# Side-chain changes in a minibinder against CheX

The starting design is a 63-residue minibinder that lays two helices against a largely helical face of the bacterial chemotaxis protein CheX.

Target sequence: MQVNSEQAILESASRVFETSAFLSVAPLHGNEELADPDQSATMTFRGAAAGRVSLRVSSEMLDMIANNLLEPSEDPNEQAQRRGDVLKEMLNMLCGNLLTEFFGAEPVFDLSPPELLGNDELPPPSSQDMHRLLMNVEDTLAEVLFEVQERTNC

Starting binder sequence: MRVSVDVAGVRFSFDARNDFEARLVRGHGARLEEYARSPERREREREARERFSAFQDLLERRR

Co-folded model of the target and the binder:
Amino acid sequence: MQVNSEQAILESASRVFETSAFLSVAPLHGNEELADPDQSATMTFRGAAAGRVSLRVSSEMLDMIANNLLEPSEDPNEQAQRRGDVLKEMLNMLCGNLLTEFFGAEPVFDLSPPELLGNDELPPPSSQDMHRLLMNVEDTLAEVLFEVQERTNC
Amino acid sequence: MRVSVDVAGVRFSFDARNDFEARLVRGHGARLEEYARSPERREREREARERFSAFQDLLERRR
């Protein structure tokens, strides 16, 4: 059985936000005034295929996750550190979930640790096998780039 | 680092990569434990256990 739809991949990504952080994901209508992404992270996978998963989200979304799961903090430096740590953890879960949805559970992958990026440091995707997922997460925009760069041929 | 979290009468164990992940796991469990104490306790307890198990599966996927 072949998993084939952009819809199934999108639902898999949405489930990560809902399950891990108690966030609601709503349909994207195209003319919403959503907080733009201002935080980015990326990680790579290698094995049965090679590629990259990147996540762009707003600081507002990361603060909501921290508020949902952690004790309150009044220290602005700690709040900034939390955003980075939350983003990395979200990307870890997202990468594993998307790889399972796209390739099934049997193939083996080595995953890089997530890396935080500056605003303009996300490399442009190659054009071959790239999926761009946009989600409305609690009235903020979340963008996932899932790119397969090489596959083991069968 | 080994973390244990009680959710609705079930103990879950998880090997956290670092202190931050341990804090997230404990916070997630605490929120579901609070949910399980509400009215309709038996149904909510079952749901809380299932949701935490799903969260743990998500954390452990492809580790």

On the binder's first helix, F20 and L24 cover the target's L69, L70 and V86 between them, while H28, R31 and L32 gather around target F22. On the second helix, binder F55, L58 and L59 meet a patch that includes target V16, T19, S20 and M93. Binder R61 and R62 reach toward target T100.

All structures and binding changes here are computed, with each outcome reflecting how a model rates the predicted interface, and none is measured. Each variant is made from the reference, the best design so far, and compared with it. Changes are always in the binder.

## R to Y at position 51, L to R at position 58

Predicted binding is much weaker, and the model cannot place the binder reliably. In the reference, binder R51 touches target F22, and L58 nestles among target V16, T19, M93 and N97. A charge in that mostly nonpolar patch is a plausible cost, though the tyrosine may contribute.

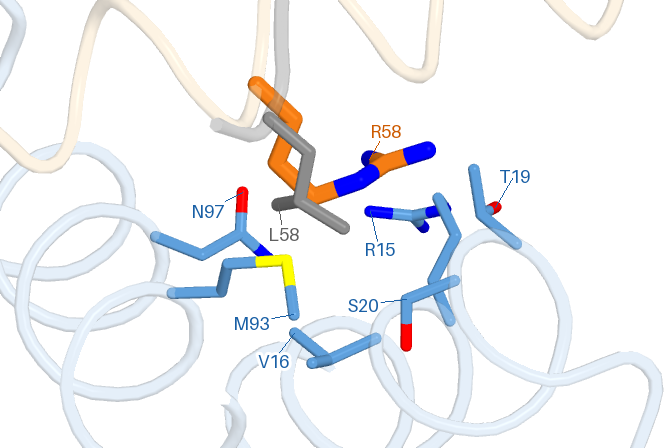
L to R at position 58, laid onto the earlier pose near target V16, T19, M93 and N97, with the old side chain gray, the new one orange and target residues blue. Dashes in these pictures mark polar contacts in a single prediction; a bond that most other predictions lack is treated as absent in the text.

## E to Q at position 21, L to R at position 59

The modelled interaction gets far weaker, with no dependable pose. Glutamine should ease the repulsion between binder E21 and target E89. Suspicion therefore falls on position 59, where a charged group replaces the leucine resting against target M93.

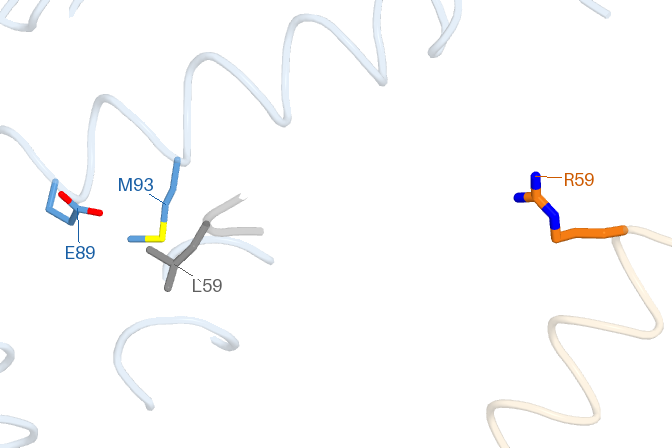
L to R at position 59, overlaid on the earlier pose beside target E89 and M93.

## E to Q at position 45, L to I at position 58

This pair is predicted to improve binding, and it becomes the reference. Position 45 makes no lasting target contact with either residue. Binder I58 keeps the leucine's neighbors, target V16, T19, M93 and N97, and adds a backbone hydrogen bond to N97, while binder R61 loses touch with target G96. The branched side chain may seat the helix better, but the two changes are not separated.

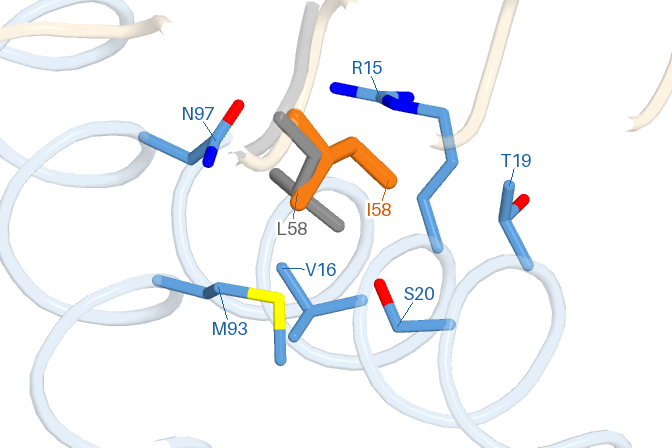
L to I at position 58, among target V16, T19, M93 and N97.

## F to Y at position 20, E to D at position 21

Expected affinity drops sharply, and the binder's placement becomes uncertain. Binder F20 lies against target L70, D85 and V86, where an added hydroxyl may be hard to accommodate. Aspartate shortens residue 21 while keeping a negative charge near target E89. Either could be responsible.

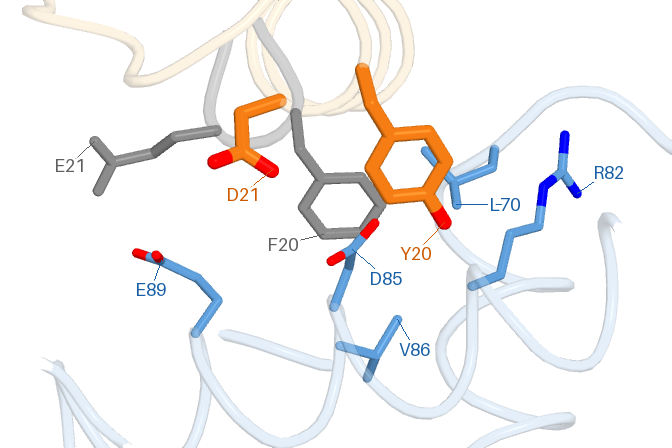
F to Y at position 20 and E to D at position 21, set on the earlier pose near target L70, D85, V86 and E89.

## I to L at position 58, R to P at position 62

These changes are predicted to impair binding severely, leaving no trustworthy pose. Binder R62 had hydrogen-bonded to target T100 and the backbone of G104 and P107. Leucine at 58 merely restores the starting residue, so proline is the likelier cause, perhaps because it constrains the backbone just past the helix.

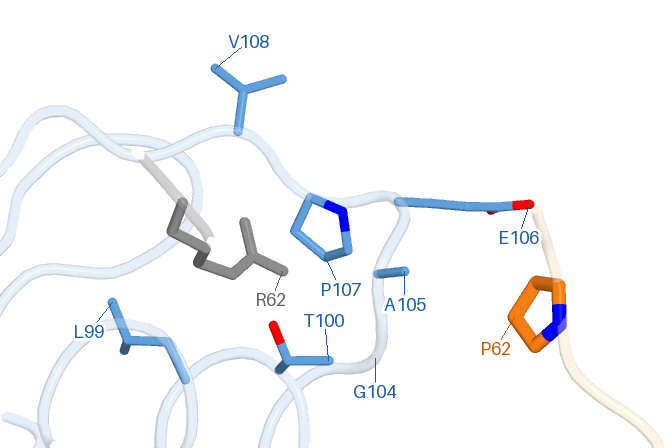
R to P at position 62, placed on the earlier pose near target T100, G104 and P107.

## L to E at position 24, G to L at position 27

Predicted binding falls steeply, and no reliable complex emerges. Binder L24 contacts target L69, L70 and E89, so glutamate would put a charge beside both leucines and a like charge. Binder G27 only grazes target L69, and a leucine there may lack room.

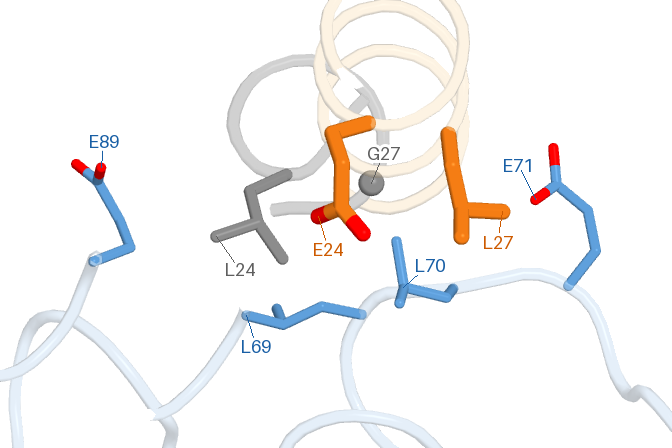
L to E at position 24 and G to L at position 27, overlaid on the earlier pose by target L69, L70 and E89.

## F to R at position 20, R to W at position 31

The modelled interaction is much weaker, with the pose in doubt. The binder gives up the ring that covers target L70 and V86, along with the arginine that leans on target F22 and hydrogen-bonds to N68. Both losses could matter.

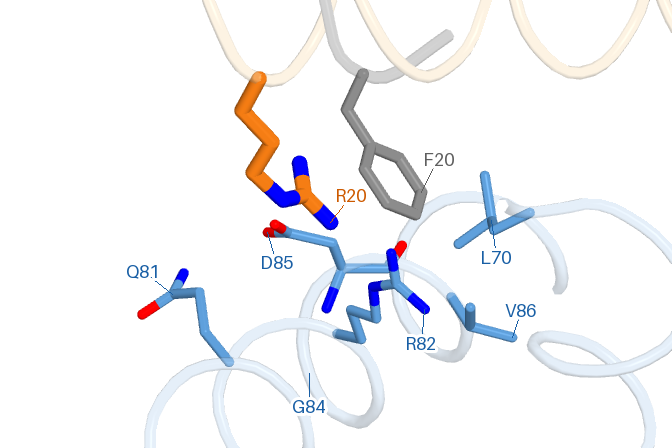
F to R at position 20, laid onto the earlier pose near target L70, R82, D85 and V86.

## E to R at position 21, L to I at position 24

This variant is expected to reduce affinity greatly, and the model finds no convincing pose. Arginine at 21 should complement target E89, which makes isoleucine the more suspicious change. Branching close to the backbone may spoil the fit that binder L24 has against target L69 and L70.

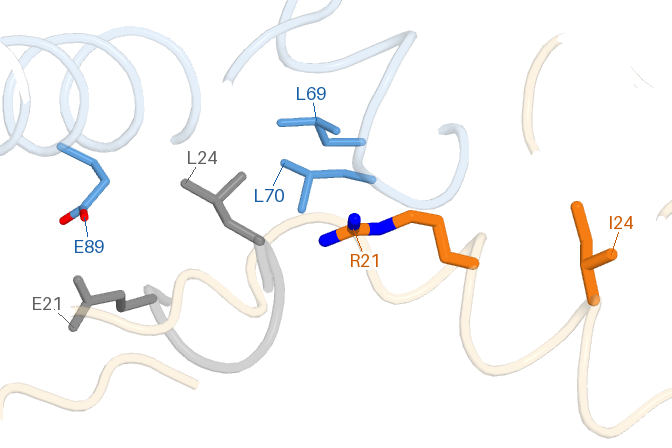
E to R at position 21 and L to I at position 24, set on the earlier pose beside target L69, L70 and E89.

## G to I at position 27, F to W at position 55

Binding is predicted to be far weaker, without a settled pose. Both changes add bulk, one where binder G27 skims target L69 and the other where F55 rests on target S20. Crowding at either site could push the helices away.

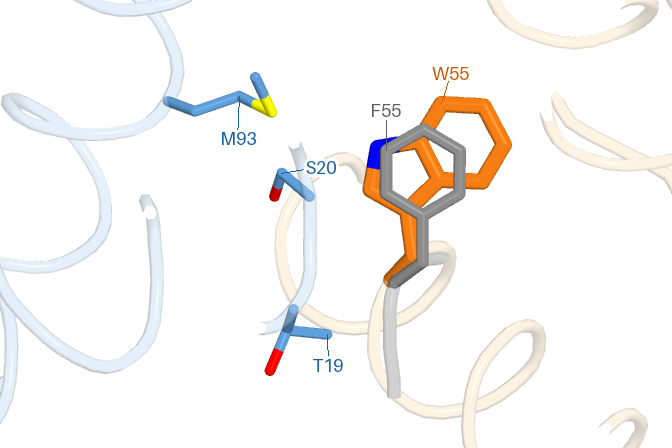
F to W at position 55, placed on the earlier pose near target T19, S20 and M93.

## G to A at position 27, R to S at position 51

The modelled interaction again weakens greatly, and its geometry is unreliable. Even a methyl group at binder position 27 may be too much beside target L69. However, serine also shortens the side chain that reached target F22, so the glycine is not proven essential.

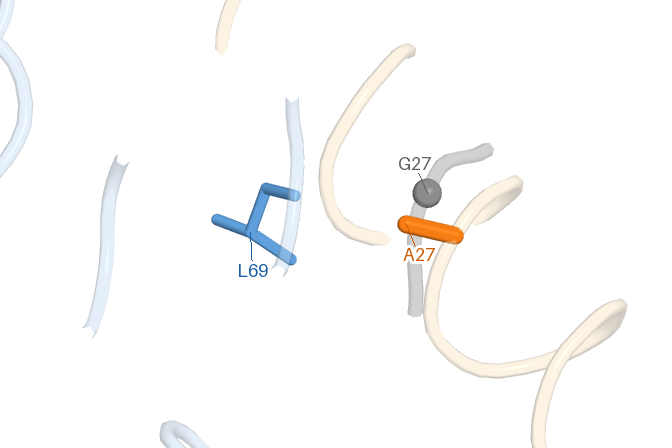
G to A at position 27, next to target L69.

## R to M at position 23, H to W at position 28

Predicted affinity is much lower, and no pose is credible. In the reference, binder R23 touches target L70 and forms a salt bridge with E71, which methionine cannot do. Binder H28 fits among target S20, F22 and L69 and hydrogen-bonds to the backbone of T19, a niche probably too tight for tryptophan.

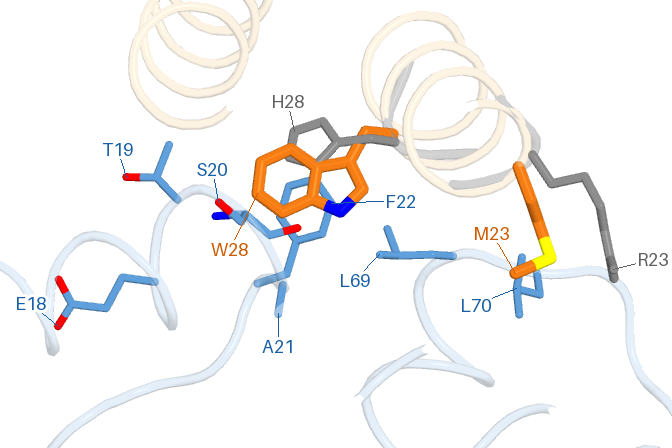
R to M at position 23 and H to W at position 28, overlaid on the earlier pose near target T19, F22, L69 and L70.

## F to Y at position 20, H to Q at position 28

The pair is predicted to impair binding heavily, with placement uncertain. Glutamine can hydrogen-bond, but it lacks the flat ring that binder H28 presents to target F22 and L69. Tyrosine at 20 also appeared in an earlier large loss, so it could account for this one alone.

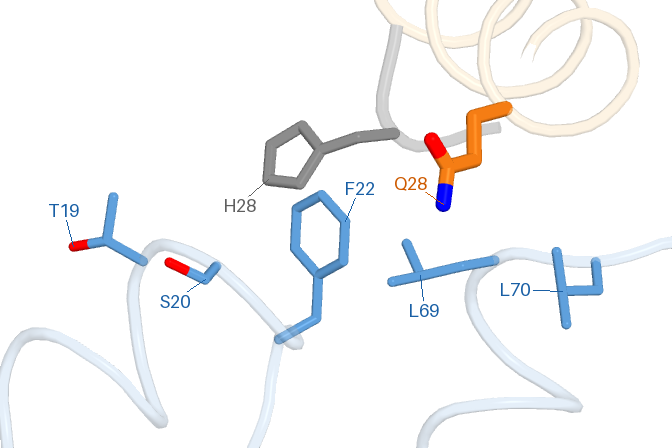
H to Q at position 28, laid onto the earlier pose among target T19, S20, F22 and L69.

## R to L at position 51, I to L at position 58

Predicted binding is essentially unchanged, and the reference stays. Binder L51 keeps contact with target F22 and also reaches T19. L58 occupies the same patch as the isoleucine but lacks its backbone hydrogen bond to target N97. Elsewhere, binder F55 gains target M93, and R61 trades target N97 for G96. Small gains and losses may cancel, and position 51 evidently can do without a charge.

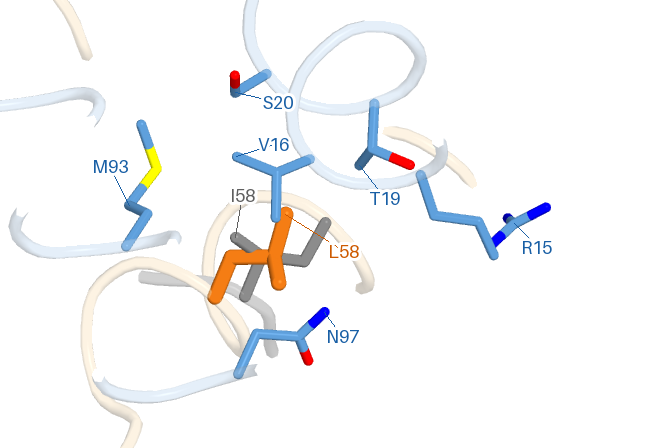
I to L at position 58, among target V16, T19, M93 and N97.

## R to M at position 31, F to Q at position 55

The modelled interaction becomes far weaker and has no reliable pose. Methionine cannot reproduce the hydrogen bond from binder R31 to target N68. Glutamine replaces the ring over target S20 with a flexible polar group, and the cost cannot be divided between the two.

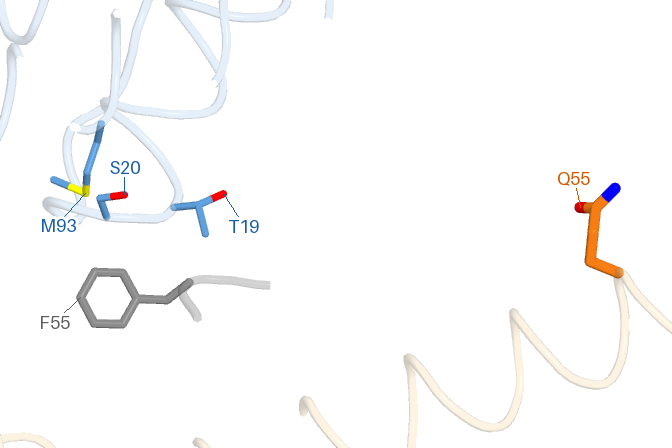
F to Q at position 55, set on the earlier pose near target T19, S20 and M93.

## S to E at position 4, R to I at position 51

These changes are expected to enhance affinity, and both pass into the reference. Position 4 sits on a binder strand with no consistent target contact. Binder I51 only brushes target T19 and F22, whereas the arginine lay against F22, and binder R61 regains target G96. These contacts do not readily explain the gain.

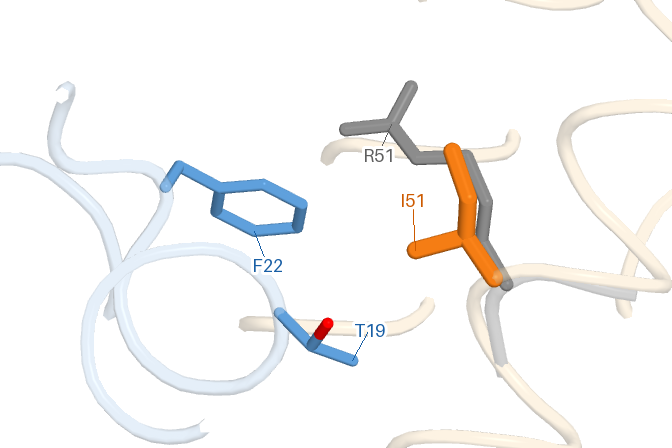
R to I at position 51, near target T19 and F22.

## E to R at position 21, R to A at position 62

Predicted binding is stronger, making this variant the reference. Binder R21 forms a salt bridge with target E89, turning a repulsion into an attraction. Binder N18 gains a hydrogen bond to E89, F20 comes against it too, and R23 pairs with target E71.

Binder A62 gives up the arginine's hydrogen bonds around target T100 and settles against M93, while R61 again loses target G96. The charge reversal is an appealing explanation, but the repositioned tail may also help. In hindsight, this result points further toward isoleucine at 24 as the trouble in the earlier variant carrying R21.

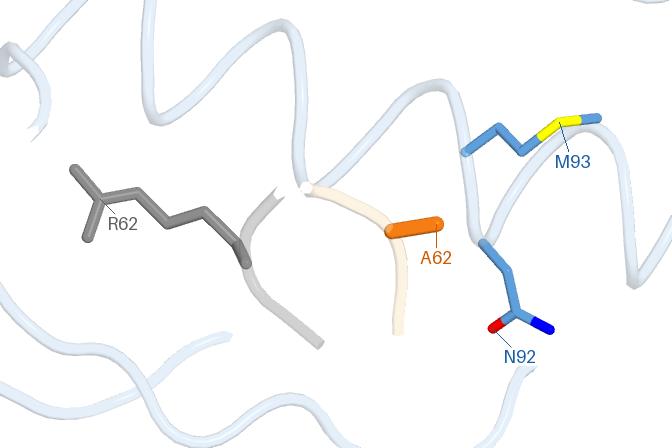
R to A at position 62, with the old binder laid onto the new pose beside target N92 and M93.

## L to T at position 24, R to K at position 61

Expected affinity falls a long way, and the pose is no longer dependable. Threonine offers target L69 and L70 less nonpolar surface than leucine and, like isoleucine, branches near the backbone. Lysine keeps the charge of binder R61 but may not reproduce its fit against target N97 and T100.

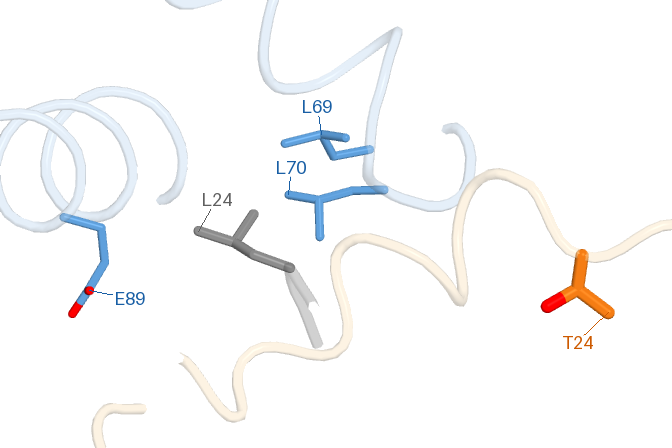
L to T at position 24, overlaid on the earlier pose by target L69, L70 and E89.

## I to E at position 58, A to G at position 62

The modelled interaction gets much weaker, although a pose is still obtained. Binder E58 hydrogen-bonds to target S20 and N97 and still touches M93, but loses V16 and T19. G62 leaves target M93 and only skims N92 and L111.

The effects spread along the binder: N18 loses its bond to target E89, R23 swaps target L70 and E71 for a salt bridge with E78, and I51 and F55 gain contact with target T19 and M93, respectively. The new contacts apparently fail to repay the lost nonpolar packing, and glycine may also loosen the tail.

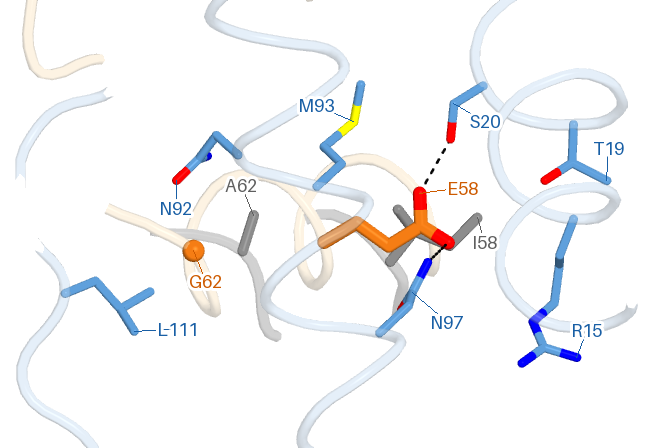
I to E at position 58 and A to G at position 62, near target T19, S20, N92, M93, N97 and L111.

## The final design

The best design overall comes from the variant with E to R at position 21 and R to A at position 62, and it also carries E4, Q45, I51 and I58. Its predicted binding is much stronger than that of the start, and its interface is modelled with confidence.

Final binder sequence: MRVEVDVAGVRFSFDARNDFRARLVRGHGARLEEYARSPERRERQREAREIFSAFQDILERAR

In this complex, the binder's terminal R63 lies along target M43, N92 and L111 to P113, hydrogen-bonding to the backbone of N92, L111 and S112.

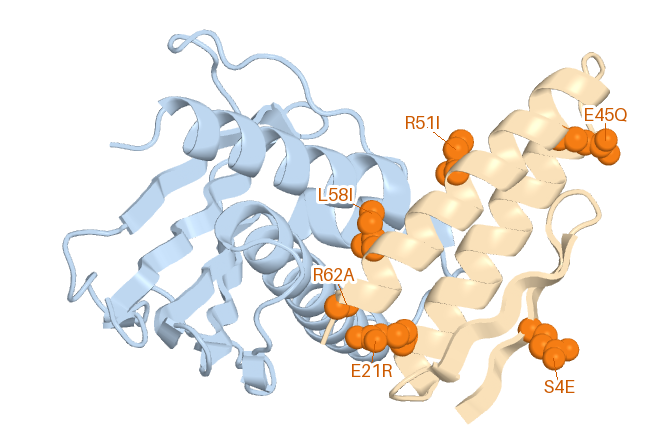
The whole final complex, with the target pale blue, the binder pale orange and side chains that differ from the start as orange spheres.

## What CheX wants from a binder

The predictions favor nonpolar cover for two target patches. Binder F20 and L24 serve the one around target L69, L70 and V86. Binder F55, L59 and isoleucine or leucine at 58 serve the one around target V16, T19, S20 and M93. Between them, the models favor keeping H28 and R31 beside target F22, with their hydrogen bonds to target T19 and N68, and leaving glycine at binder position 27.

At the edges, they favor arginine at binder position 21 facing target E89, R23 near target E71, and R61 against target N97 and T100. Binder position 51 accepts isoleucine or leucine, and alanine at 62 suits a tail that runs toward target L111.

The predictions argue against charge at binder positions 24, 58 and 59, early branching at 24, extra bulk at 27, 28 and 55, and proline or glycine at 62. Even the modest step from F to Y at position 20 appears only in variants with much weaker predicted binding. Because every change comes paired with another, these preferences remain inferences about the individual positions.